Antibody changes against the LTD domain-containing protein from Kytococcus

Target sequence: MNRHSRMLGGLTSAALLAPAMLIAPAAEALPAVMISQIVYDSFGATKDDYSTRSLNAEYIVLKNTTSVSRTVTGWTVKDATGFRYTLPTTTIPAKGTVRIHTGKGTNTNARGATTPGHRYWGKTSYVWNNTGDTATLRNRAGSLVDTCKYTDKSTKDSIKSVAC

Starting antibody Fv, with each chain numbered sequentially: VH: QVQLQQPGAELVKPGASVKLSCKASGYTFTYYDMHWVKQRPGRGLEWIGRINPYTDSTKYNEKFKSKATLTVDKPSSTAYMQLSSLTSEDSAVYYCARLPNKKHPDDDYWGQGTTVTVSS VL: QAVVTQESALTTSPGETVTLTCRSSTGAVAGIGNANWVQEKPDHLFTGLIGGTSKRLPGVPARFSGSLIGNKAALTITGAQTEDEAIYFCALDLGGLIVFGGGTKLTVL

Here is the predicted structure of the unmutated complex.
Amino acid sequence: MNRHSRMLGGLTSAALLAPAMLIAPAAEALPAVMISQIVYDSFGATKDDYSTRSLNAEYIVLKNTTSVSRTVTGWTVKDATGFRYTLPTTTIPAKGTVRIHTGKGTNTNARGATTPGHRYWGKTSYVWNNTGDTATLRNRAGSLVDTCKYTDKSTKDSIKSVAC
Amino acid sequence: QVQLQQPGAELVKPGASVKLSCKASGYTFTYYDMHWVKQRPGRGLEWIGRINPYTDSTKYNEKFKSKATLTVDKPSSTAYMQLSSLTSEDSAVYYCARLPNKKHPDDDYWGQGTTVTVSS
Amino acid sequence: QAVVTQESALTTSPGETVTLTCRSSTGAVAGIGNANWVQEKPDHLFTGLIGGTSKRLPGVPARFSGSLIGNKAALTITGAQTEDEAIYFCALDLGGLIVFGGGTKLTVL
Repeated sequence: MNRHSRMLGGLTSAALLAPAMLIAPAAEALPAVMISQIVYDSFGATKDDYSTRSLNAEYIVLKNTTSVSRTVTGWTVKDATGFRYTLPTTTIPAKGTVRIHTGKGTNTNARGATTPGHRYWGKTSYVWNNTGDTATLRNRAGSLVDTCKYTDKSTKDSIKSVAC
Repeated sequence: QVQLQQPGAELVKPGASVKLSCKASGYTFTYYDMHWVKQRPGRGLEWIGRINPYTDSTKYNEKFKSKATLTVDKPSSTAYMQLSSLTSEDSAVYYCARLPNKKHPDDDYWGQGTTVTVSS
Repeated sequence: QAVVTQESALTTSPGETVTLTCRSSTGAVAGIGNANWVQEKPDHLFTGLIGGTSKRLPGVPARFSGSLIGNKAALTITGAQTEDEAIYFCALDLGGLIVFGGGTKLTVL
């Protein structure tokens, strides 16, 4: 699965690790807010018809991995080519998620861990390349929080997503 | 301005291989897929395959899977297509191109084409 | 491998509306992919017209439109011009695999 392709650059603070016992590399740690999924081919490549329904079936998921609410207002999501979404006022509840859809729509907020929030990029064309892409999440200060890279893994034209 | 620069001609012998180049300029090379297209007189266009220069992911027309190999050299912004085991059926004009796709629907850039002539 | 079929030739007159079609052997175009349309004029001059089945590319005259008609993709030229005499290829994007049709030679008399 694509978790092993994630970069550890998702930590917002490069802690000065005290050189106590430099035995093994630090275990990979999940960011407090992470990119958890990219749905980049929601109806298969054969139905990318630029309709609002098709555009919004494409989305990226931010997940709060912690037990406290996290504010992501002003954070940015970019693709490999520089398309950028800046999050408006957004709070992700403990263990909750927010989906950022490519097309137009009306924002709704997450409720608890199981009801995702929804945000809308408002584009009239797609963001996430079917042949591979990289999503980059940066906090309000512009520091790297997380990345998720994927490649085209399948010859079938089915709904495609990647778990980050 | 976007340019896809190809050599004009290649003269090659049957059974040999040839490596065709496509030098890209005027844009960030890794941001866009590169396609290769074959044209023979009276036979229209045949899509050979494409490569994503960012991921190196390729897809090929089944007809060309054993014939063509697509690669890129990122530092030189150059795409390559190697054609192997050449026969007279491989004599054609070969284009590199950026073609429309869902993410970049305005892509419409063609190289000038390289004429490959396979003769003894 | 899918086979993409176009009319081999069509004849029209200036001012007339003409529709070129594009069909896949593997199913209705709407269910299997998107169509792109490319015009070829003499000396291998290729000009993209339509992407994503219906999106006109920048600089393409408004008389060109793309659509779906039944199981086929269609390129419609509303009010054909003498300069529209060309070969028109459809290219179906079938899940990242692109298949060109054989091309339609359009004659404008």

All structures and binding outcomes described here were computed predictions, not measurements.

1. The first mutant changed heavy-chain serine 57 to aspartate in CDR-H2, where the serine had grazed target Thr131 and Asp152. Predicted binding was weaker, and the starting sequence remained the working design. No reliable pose emerged; a negative charge near target Asp152 may have been repelled.

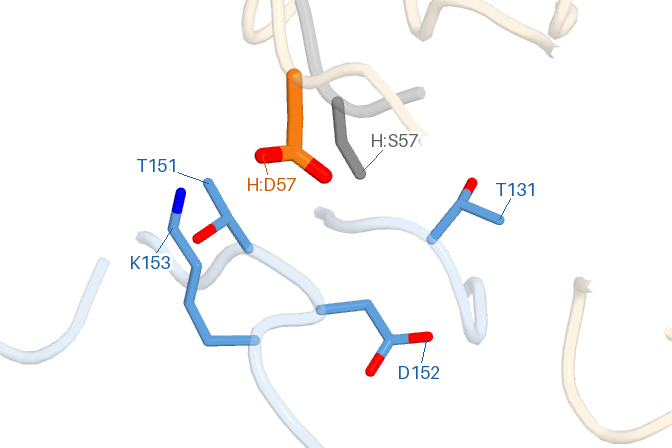
Heavy-chain serine 57 to aspartate near target Thr131 and Asp152, with the old side chain gray, the new one orange and target residues blue. Here and below, any dashes link polar atoms that lie close in one sampled model; some don't hold up in repeat predictions, and the text doesn't count them.

2. Heavy-chain tyrosine 54 to histidine replaced a CDR-H2 ring that lay against target Ala80 and Thr134, hydrogen-bonding to the latter. This mutant ranked higher and became the working design. Histidine kept the Ala80 contact and the hydrogen bond and now rested against target Asp133. The smaller polar ring probably suited this acidic neighbourhood better.

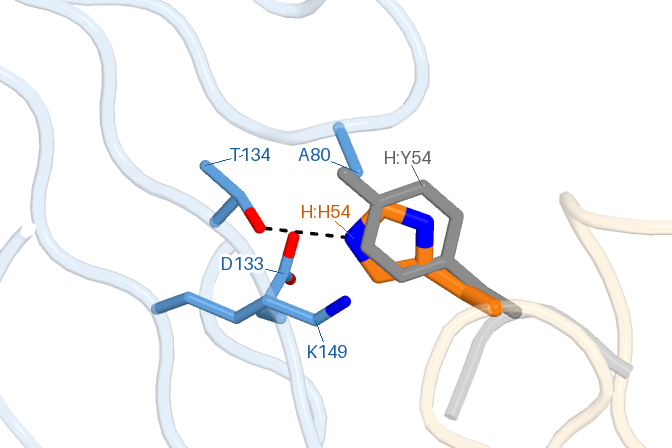
Heavy-chain tyrosine 54 to histidine, with target Ala80, Asp133 and Thr134.

3. Heavy-chain serine 57, lightly touching target Thr131, Thr151 and Asp152, was changed to arginine. The modelled interaction got much weaker, and serine stayed. Arginine met target Thr151 and hydrogen-bonded to the Asp152 backbone, but heavy-chain Arg50 lost its salt bridge to Asp152. With both charges disfavored, the position seemed to prefer a small neutral residue.

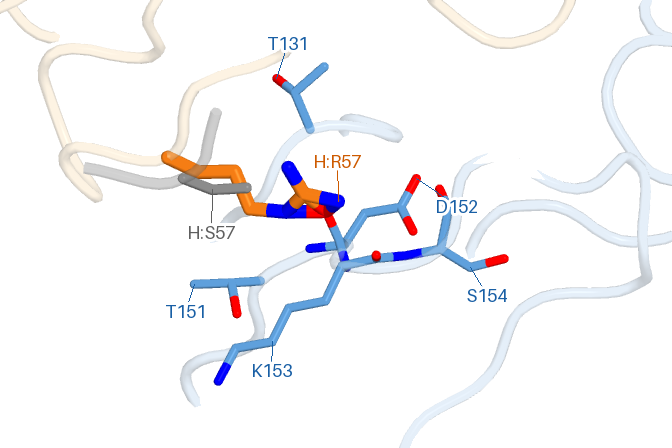
Heavy-chain serine 57 to arginine, with target Thr151 and Asp152.

4. Light-chain glycine 31 to serine altered a CDR-L1 residue that brushed target Lys47. Predicted binding was essentially unchanged, and glycine was retained. Serine only skimmed target Thr46, apparently trading one marginal contact for another.

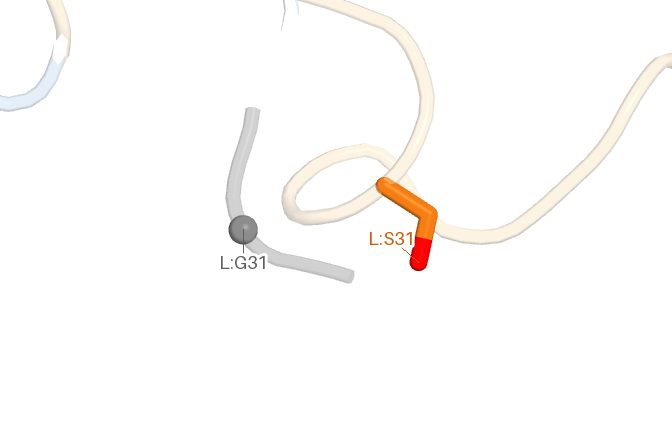
Light-chain glycine 31 to serine, with the old binder laid onto the new pose and no target residue close enough to draw.

5. Heavy-chain threonine 55 to glycine removed a CDR-H2 side chain resting on target Gly132 and Thr151. The mutant ranked about level and was not adopted. Glycine made only faint contact with target Lys149 and Thr151, but heavy-chain Ser57 gained a hydrogen bond to the target Thr131 backbone, perhaps compensating.

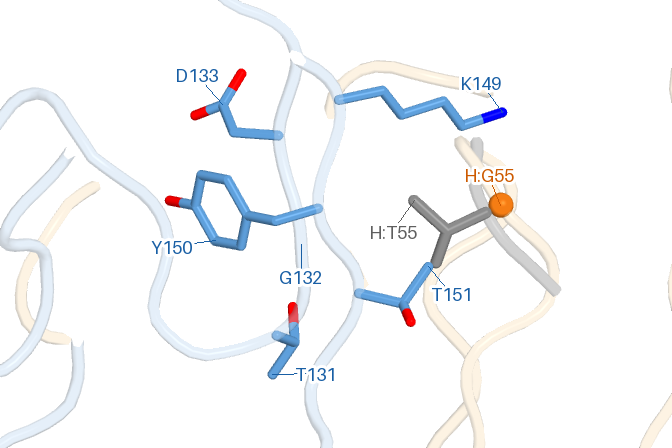
Heavy-chain threonine 55 to glycine, with target Gly132, Lys149 and Thr151.

6. This mutant combined heavy-chain asparagine 52 to isoleucine with light-chain asparagine 34 to tyrosine. The former, in CDR-H2, had hydrogen-bonded to target Thr131 and the Thr131 and Gly132 backbone; the latter, in CDR-L1, had grazed target Asp48. The pair was predicted to diminish binding sharply and was dropped. No dependable pose formed. Isoleucine's inability to make side-chain hydrogen bonds was a plausible cause, though the tyrosine could have contributed.

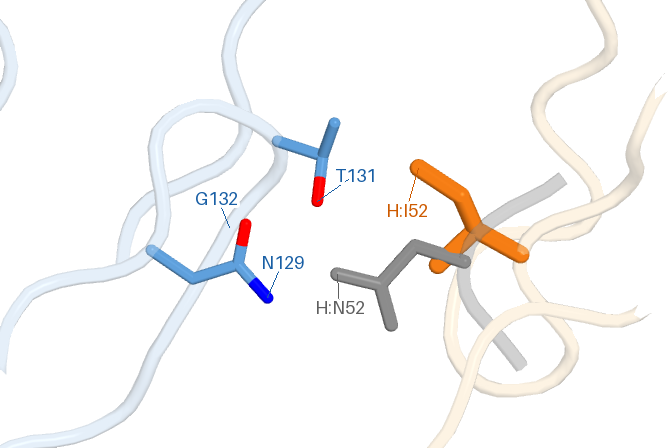
Heavy-chain asparagine 52 to isoleucine, with target Asn129, Thr131 and Gly132.

7. Heavy-chain lysine 103, in CDR-H3, was changed to leucine. The lysine had formed salt bridges with target Asp79 and Asp133, lain along Phe83, Val127 and Asn129, and hydrogen-bonded to the Val127 backbone. The mutant was predicted to bind far worse and was discarded. Its placement was uncertain, probably because leucine left the aspartates without a positive partner.

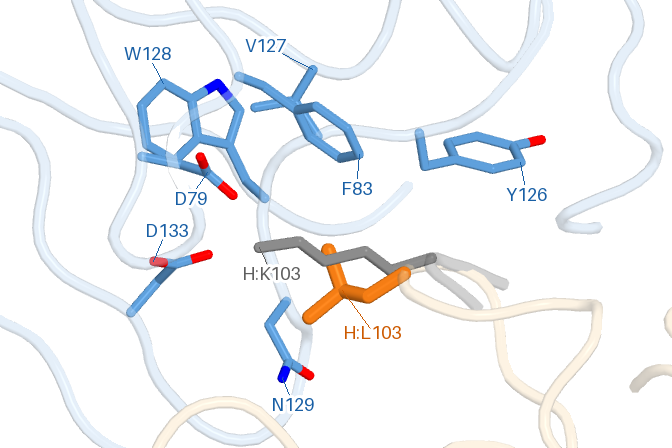
Heavy-chain lysine 103 to leucine, laid onto the earlier design's pose, with target Asp79, Val127 and Asp133.

8. Heavy-chain aspartate 33 to glutamate was paired with heavy-chain lysine 103 to arginine. The CDR-H1 aspartate had touched and hydrogen-bonded to target Thr131, while the lysine bridged target Asp79 and Asp133. The mutant ranked lower, and neither change was kept. Glutamate bonded to target Asn129 as well as Thr131; arginine preserved the salt bridges but leaned on target Tyr126 instead of Phe83. These contacts did not explain the decline, although either larger side chain might have fitted less comfortably.

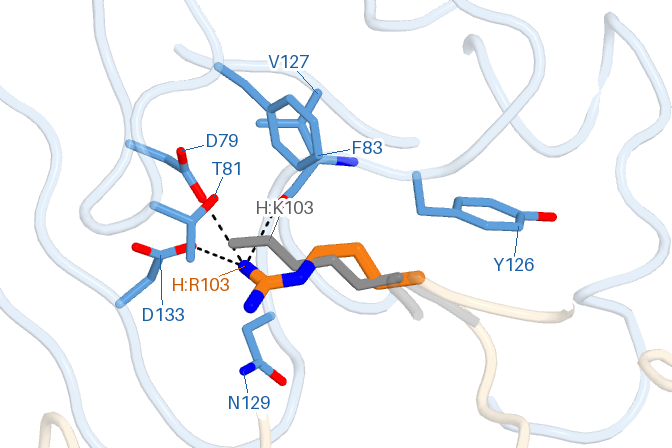
Heavy-chain lysine 103 to arginine, with target Asp79, Phe83, Tyr126 and Asp133.

9. Heavy-chain lysine 102 to asparagine came with light-chain alanine 30 to glutamate. The CDR-H3 lysine had formed a salt bridge with target Glu58, hydrogen-bonded to Tyr40, Tyr50 and Asn130, and pressed against Asp48 and Tyr126; the CDR-L1 alanine had brushed target Lys47. Predicted binding was much weaker, so both were set aside. The antibody docked differently, with asparagine at target Tyr126 and Val127 and glutamate at target Phe83, Arg84 and Lys123. Losing the lysine's reach and charge may have released the original pose, but the changes were not separated.

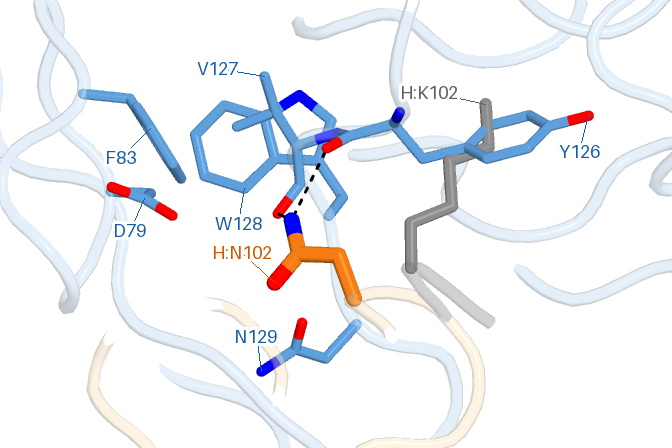
Heavy-chain lysine 102 to asparagine, with the old binder laid onto the new pose, near target Tyr126 and Val127.

10. Heavy-chain arginine 50 to alanine was combined with light-chain isoleucine 32 to glutamine. The CDR-H2 arginine had lain on target Thr131 and formed a salt bridge with Asp152; the CDR-L1 isoleucine had no consistent target contact. Together they were predicted to boost binding, giving a new working design. Alanine made no lasting contact, and glutamine skimmed target Lys47 and Asp157. Heavy-chain Lys59, however, now reached target Thr131 and hydrogen-bonded to the Asp152 and Ser154 backbone. Removing arginine may have cleared room for it, though neither change was tested alone.

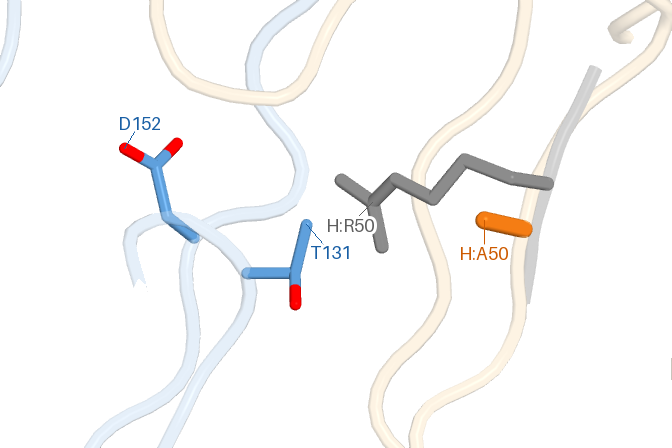
Heavy-chain arginine 50 to alanine, with target Thr131 and Asp152.

11. The next mutant carried light-chain glycine 31 to serine and glutamine 32 to glycine. Gly31 had lightly touched target Gly44, Ala45 and Lys47, and Gln32 target Lys47 and Asp157. The modelled interaction got weaker, and the working design stood. Serine had no stable contact, the new glycine only grazed target Asp157, and heavy-chain Lys102 lost its salt bridge to target Asp48. The altered loop may have disturbed the neighbouring interface.

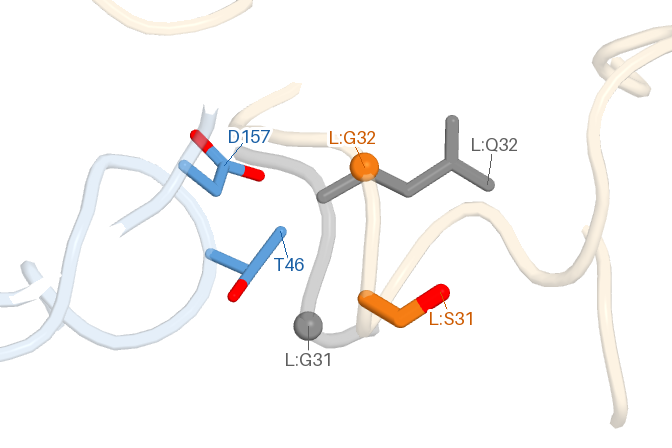
Light-chain glycine 31 to serine and glutamine 32 to glycine, with the old binder laid onto the new pose, near target Thr46 and Asp157.

12. Light-chain glycine 31 to serine was then made alone, again beside target Gly44, Ala45 and Lys47. It ranked lower and was not carried forward. Serine brushed target Thr46, and heavy-chain Lys59 lost its hydrogen bond to the target Asp152 backbone. The same change had been neutral in mutant 4, so its cost perhaps depended on the newer Lys59 arrangement.

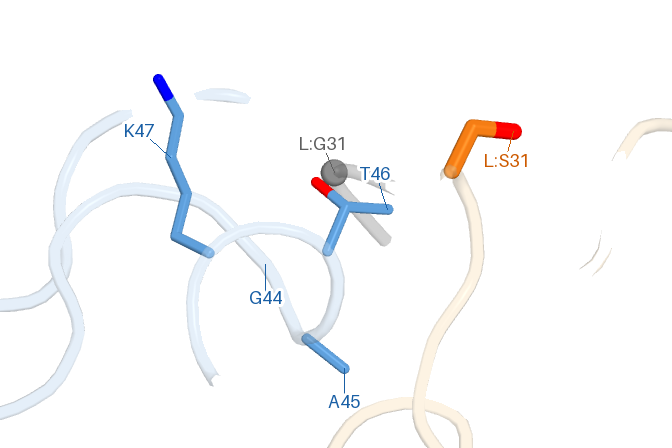
Light-chain glycine 31 to serine, with target Gly44, Ala45, Thr46 and Lys47.

13. Heavy-chain aspartate 33 to glutamate, now by itself, lengthened a side chain that touched and hydrogen-bonded to target Thr131. Predicted binding was weaker, and aspartate remained. Glutamate kept the hydrogen bond but lost the close packing. Despite gains elsewhere, heavy-chain Thr55, Ser57 and Lys59 lost contacts with target Lys149, Thr151 and Asp152, respectively. The extra length probably nudged CDR-H2 and could also have accounted for mutant 8.

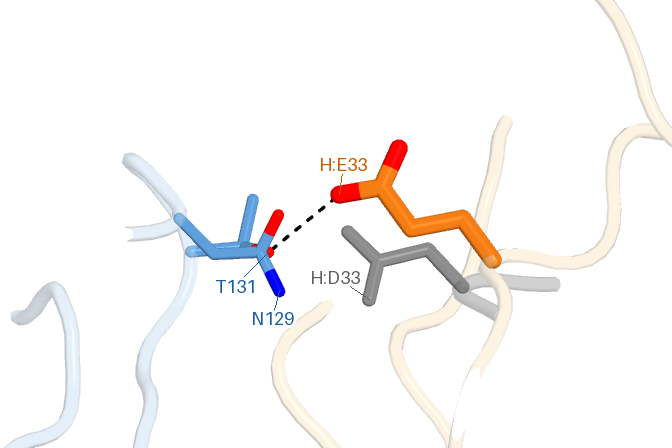
Heavy-chain aspartate 33 to glutamate, with target Asn129 and Thr131.

14. Heavy-chain asparagine 52, hydrogen-bonded to the target Gly132 backbone, was changed to tyrosine. This was predicted to diminish binding greatly, and asparagine stayed. The ring lay on target Asn129 and Gly132 without that bond, while heavy-chain Lys59 lost its target Asp152 backbone bond and approached the like-charged target Lys160. Together with mutant 6, this suggested a need for a compact hydrogen-bond donor.

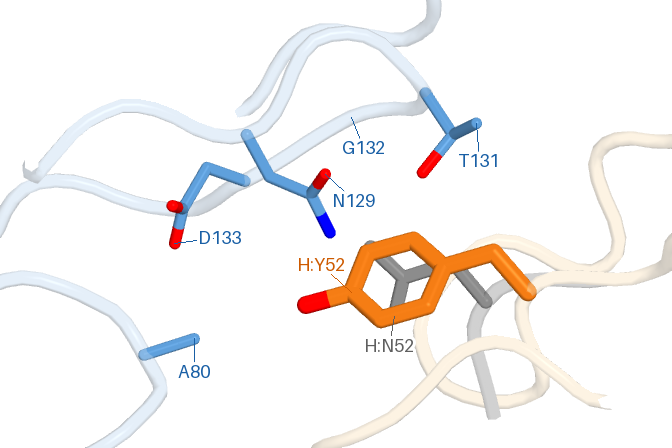
Heavy-chain asparagine 52 to tyrosine, with target Asn129 and Gly132.

15. Heavy-chain histidine 104 to leucine replaced a CDR-H3 residue with no persistent target contact. The mutant ranked far lower and was dropped. Leucine made no steady contact either, yet the pose shifted and heavy-chain Lys59 lost its bond to the target Asp152 backbone. Direct contacts offered no explanation; histidine may have shaped the loop carrying Lys102 and Lys103.

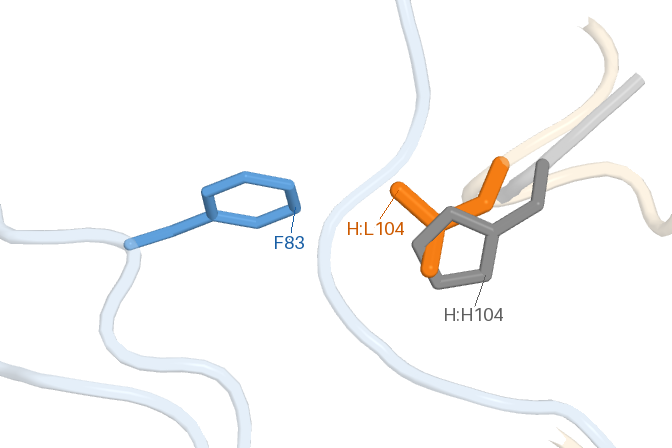
Heavy-chain histidine 104 to leucine, with target Phe83.

16. Light-chain glycine 52 to phenylalanine added a ring in CDR-L2, where glycine had grazed target Tyr50. The mutant was predicted to bind worse and was not kept. Phenylalanine did pack against Tyr50, but heavy-chain Lys59 lost its contact with target Thr131 and its backbone bonds to Asp152 and Ser154. The added bulk may have tilted the antibody.

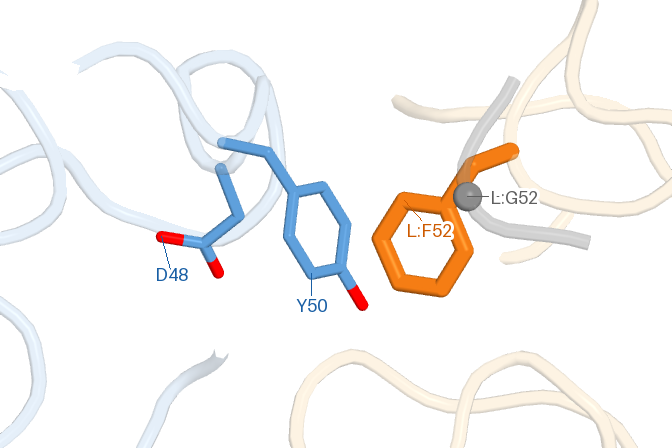
Light-chain glycine 52 to phenylalanine, with target Asp48 and Tyr50.

17. Heavy-chain lysine 59 to leucine was joined with heavy-chain lysine 102 to glutamine. Lys59 had engaged target Thr131, Asp152 and Ser154, including a salt bridge to Asp152; Lys102 had bridged target Asp48 and Glu58 amid a hydrogen-bond network. The modelled interaction got far weaker, and both lysines stayed. No pose could be assigned with confidence. Removing positive charges from these acidic sites was the likely cause, with each change's share unknown.

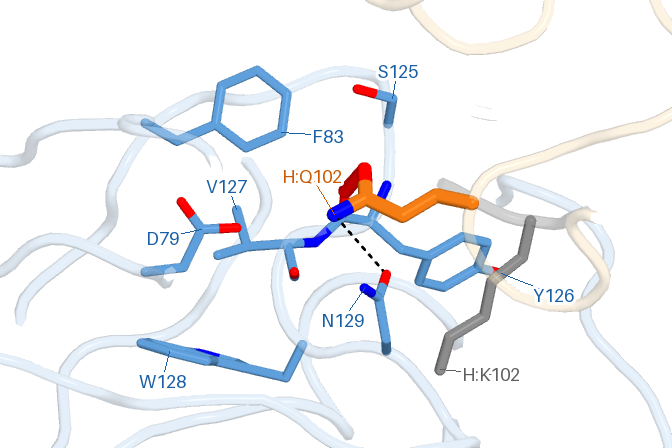
Heavy-chain lysine 102 to glutamine, with target Ser125, Tyr126 and Val127.

The best design was mutant 10, carrying heavy-chain tyrosine 54 to histidine, heavy-chain arginine 50 to alanine and light-chain isoleucine 32 to glutamine. It ranked far higher than the start, and its interface was predicted with confidence.

Final sequence: VH: QVQLQQPGAELVKPGASVKLSCKASGYTFTYYDMHWVKQRPGRGLEWIGAINPHTDSTKYNEKFKSKATLTVDKPSSTAYMQLSSLTSEDSAVYYCARLPNKKHPDDDYWGQGTTVTVSS VL: QAVVTQESALTTSPGETVTLTCRSSTGAVAGQGNANWVQEKPDHLFTGLIGGTSKRLPGVPARFSGSLIGNKAALTITGAQTEDEAIYFCALDLGGLIVFGGGTKLTVL

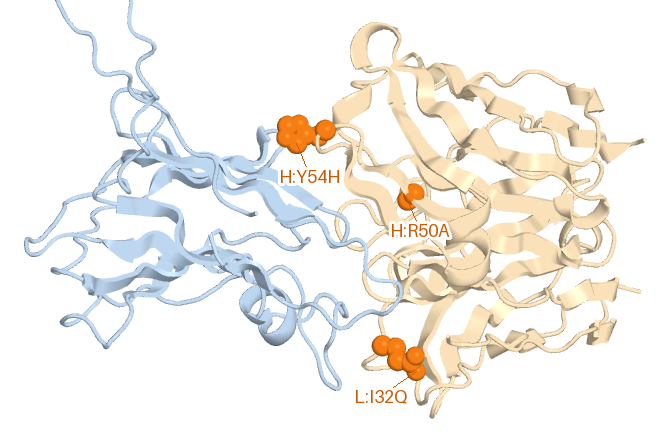
The whole final complex, with the target pale blue, the binder pale orange and side chains differing from the start as orange spheres.

The predictions favored lysines reaching the target's acidic sites: heavy-chain Lys103 at Asp79 and Asp133, Lys102 at Asp48 and Glu58, and Lys59 at Asp152. Only Lys103 was changed alone, so its case was clearest. Around target Thr131 to Thr134, they favored compact polar partners in heavy-chain Asp33, Asn52, His54 and Ser57. Heavy-chain Ala50 and light-chain Gln32 were favored as a pair, and heavy-chain His104 was worth keeping despite lacking steady target contact.

The predictions disfavored neutralizing those lysines, placing either charge at heavy-chain 57, and enlarging heavy-chain 33 or 52 or the light-chain glycines at 31 and 52. A new local contact did not pay off when it came with the loss of heavy-chain Lys59's hydrogen bond to the target Asp152 backbone.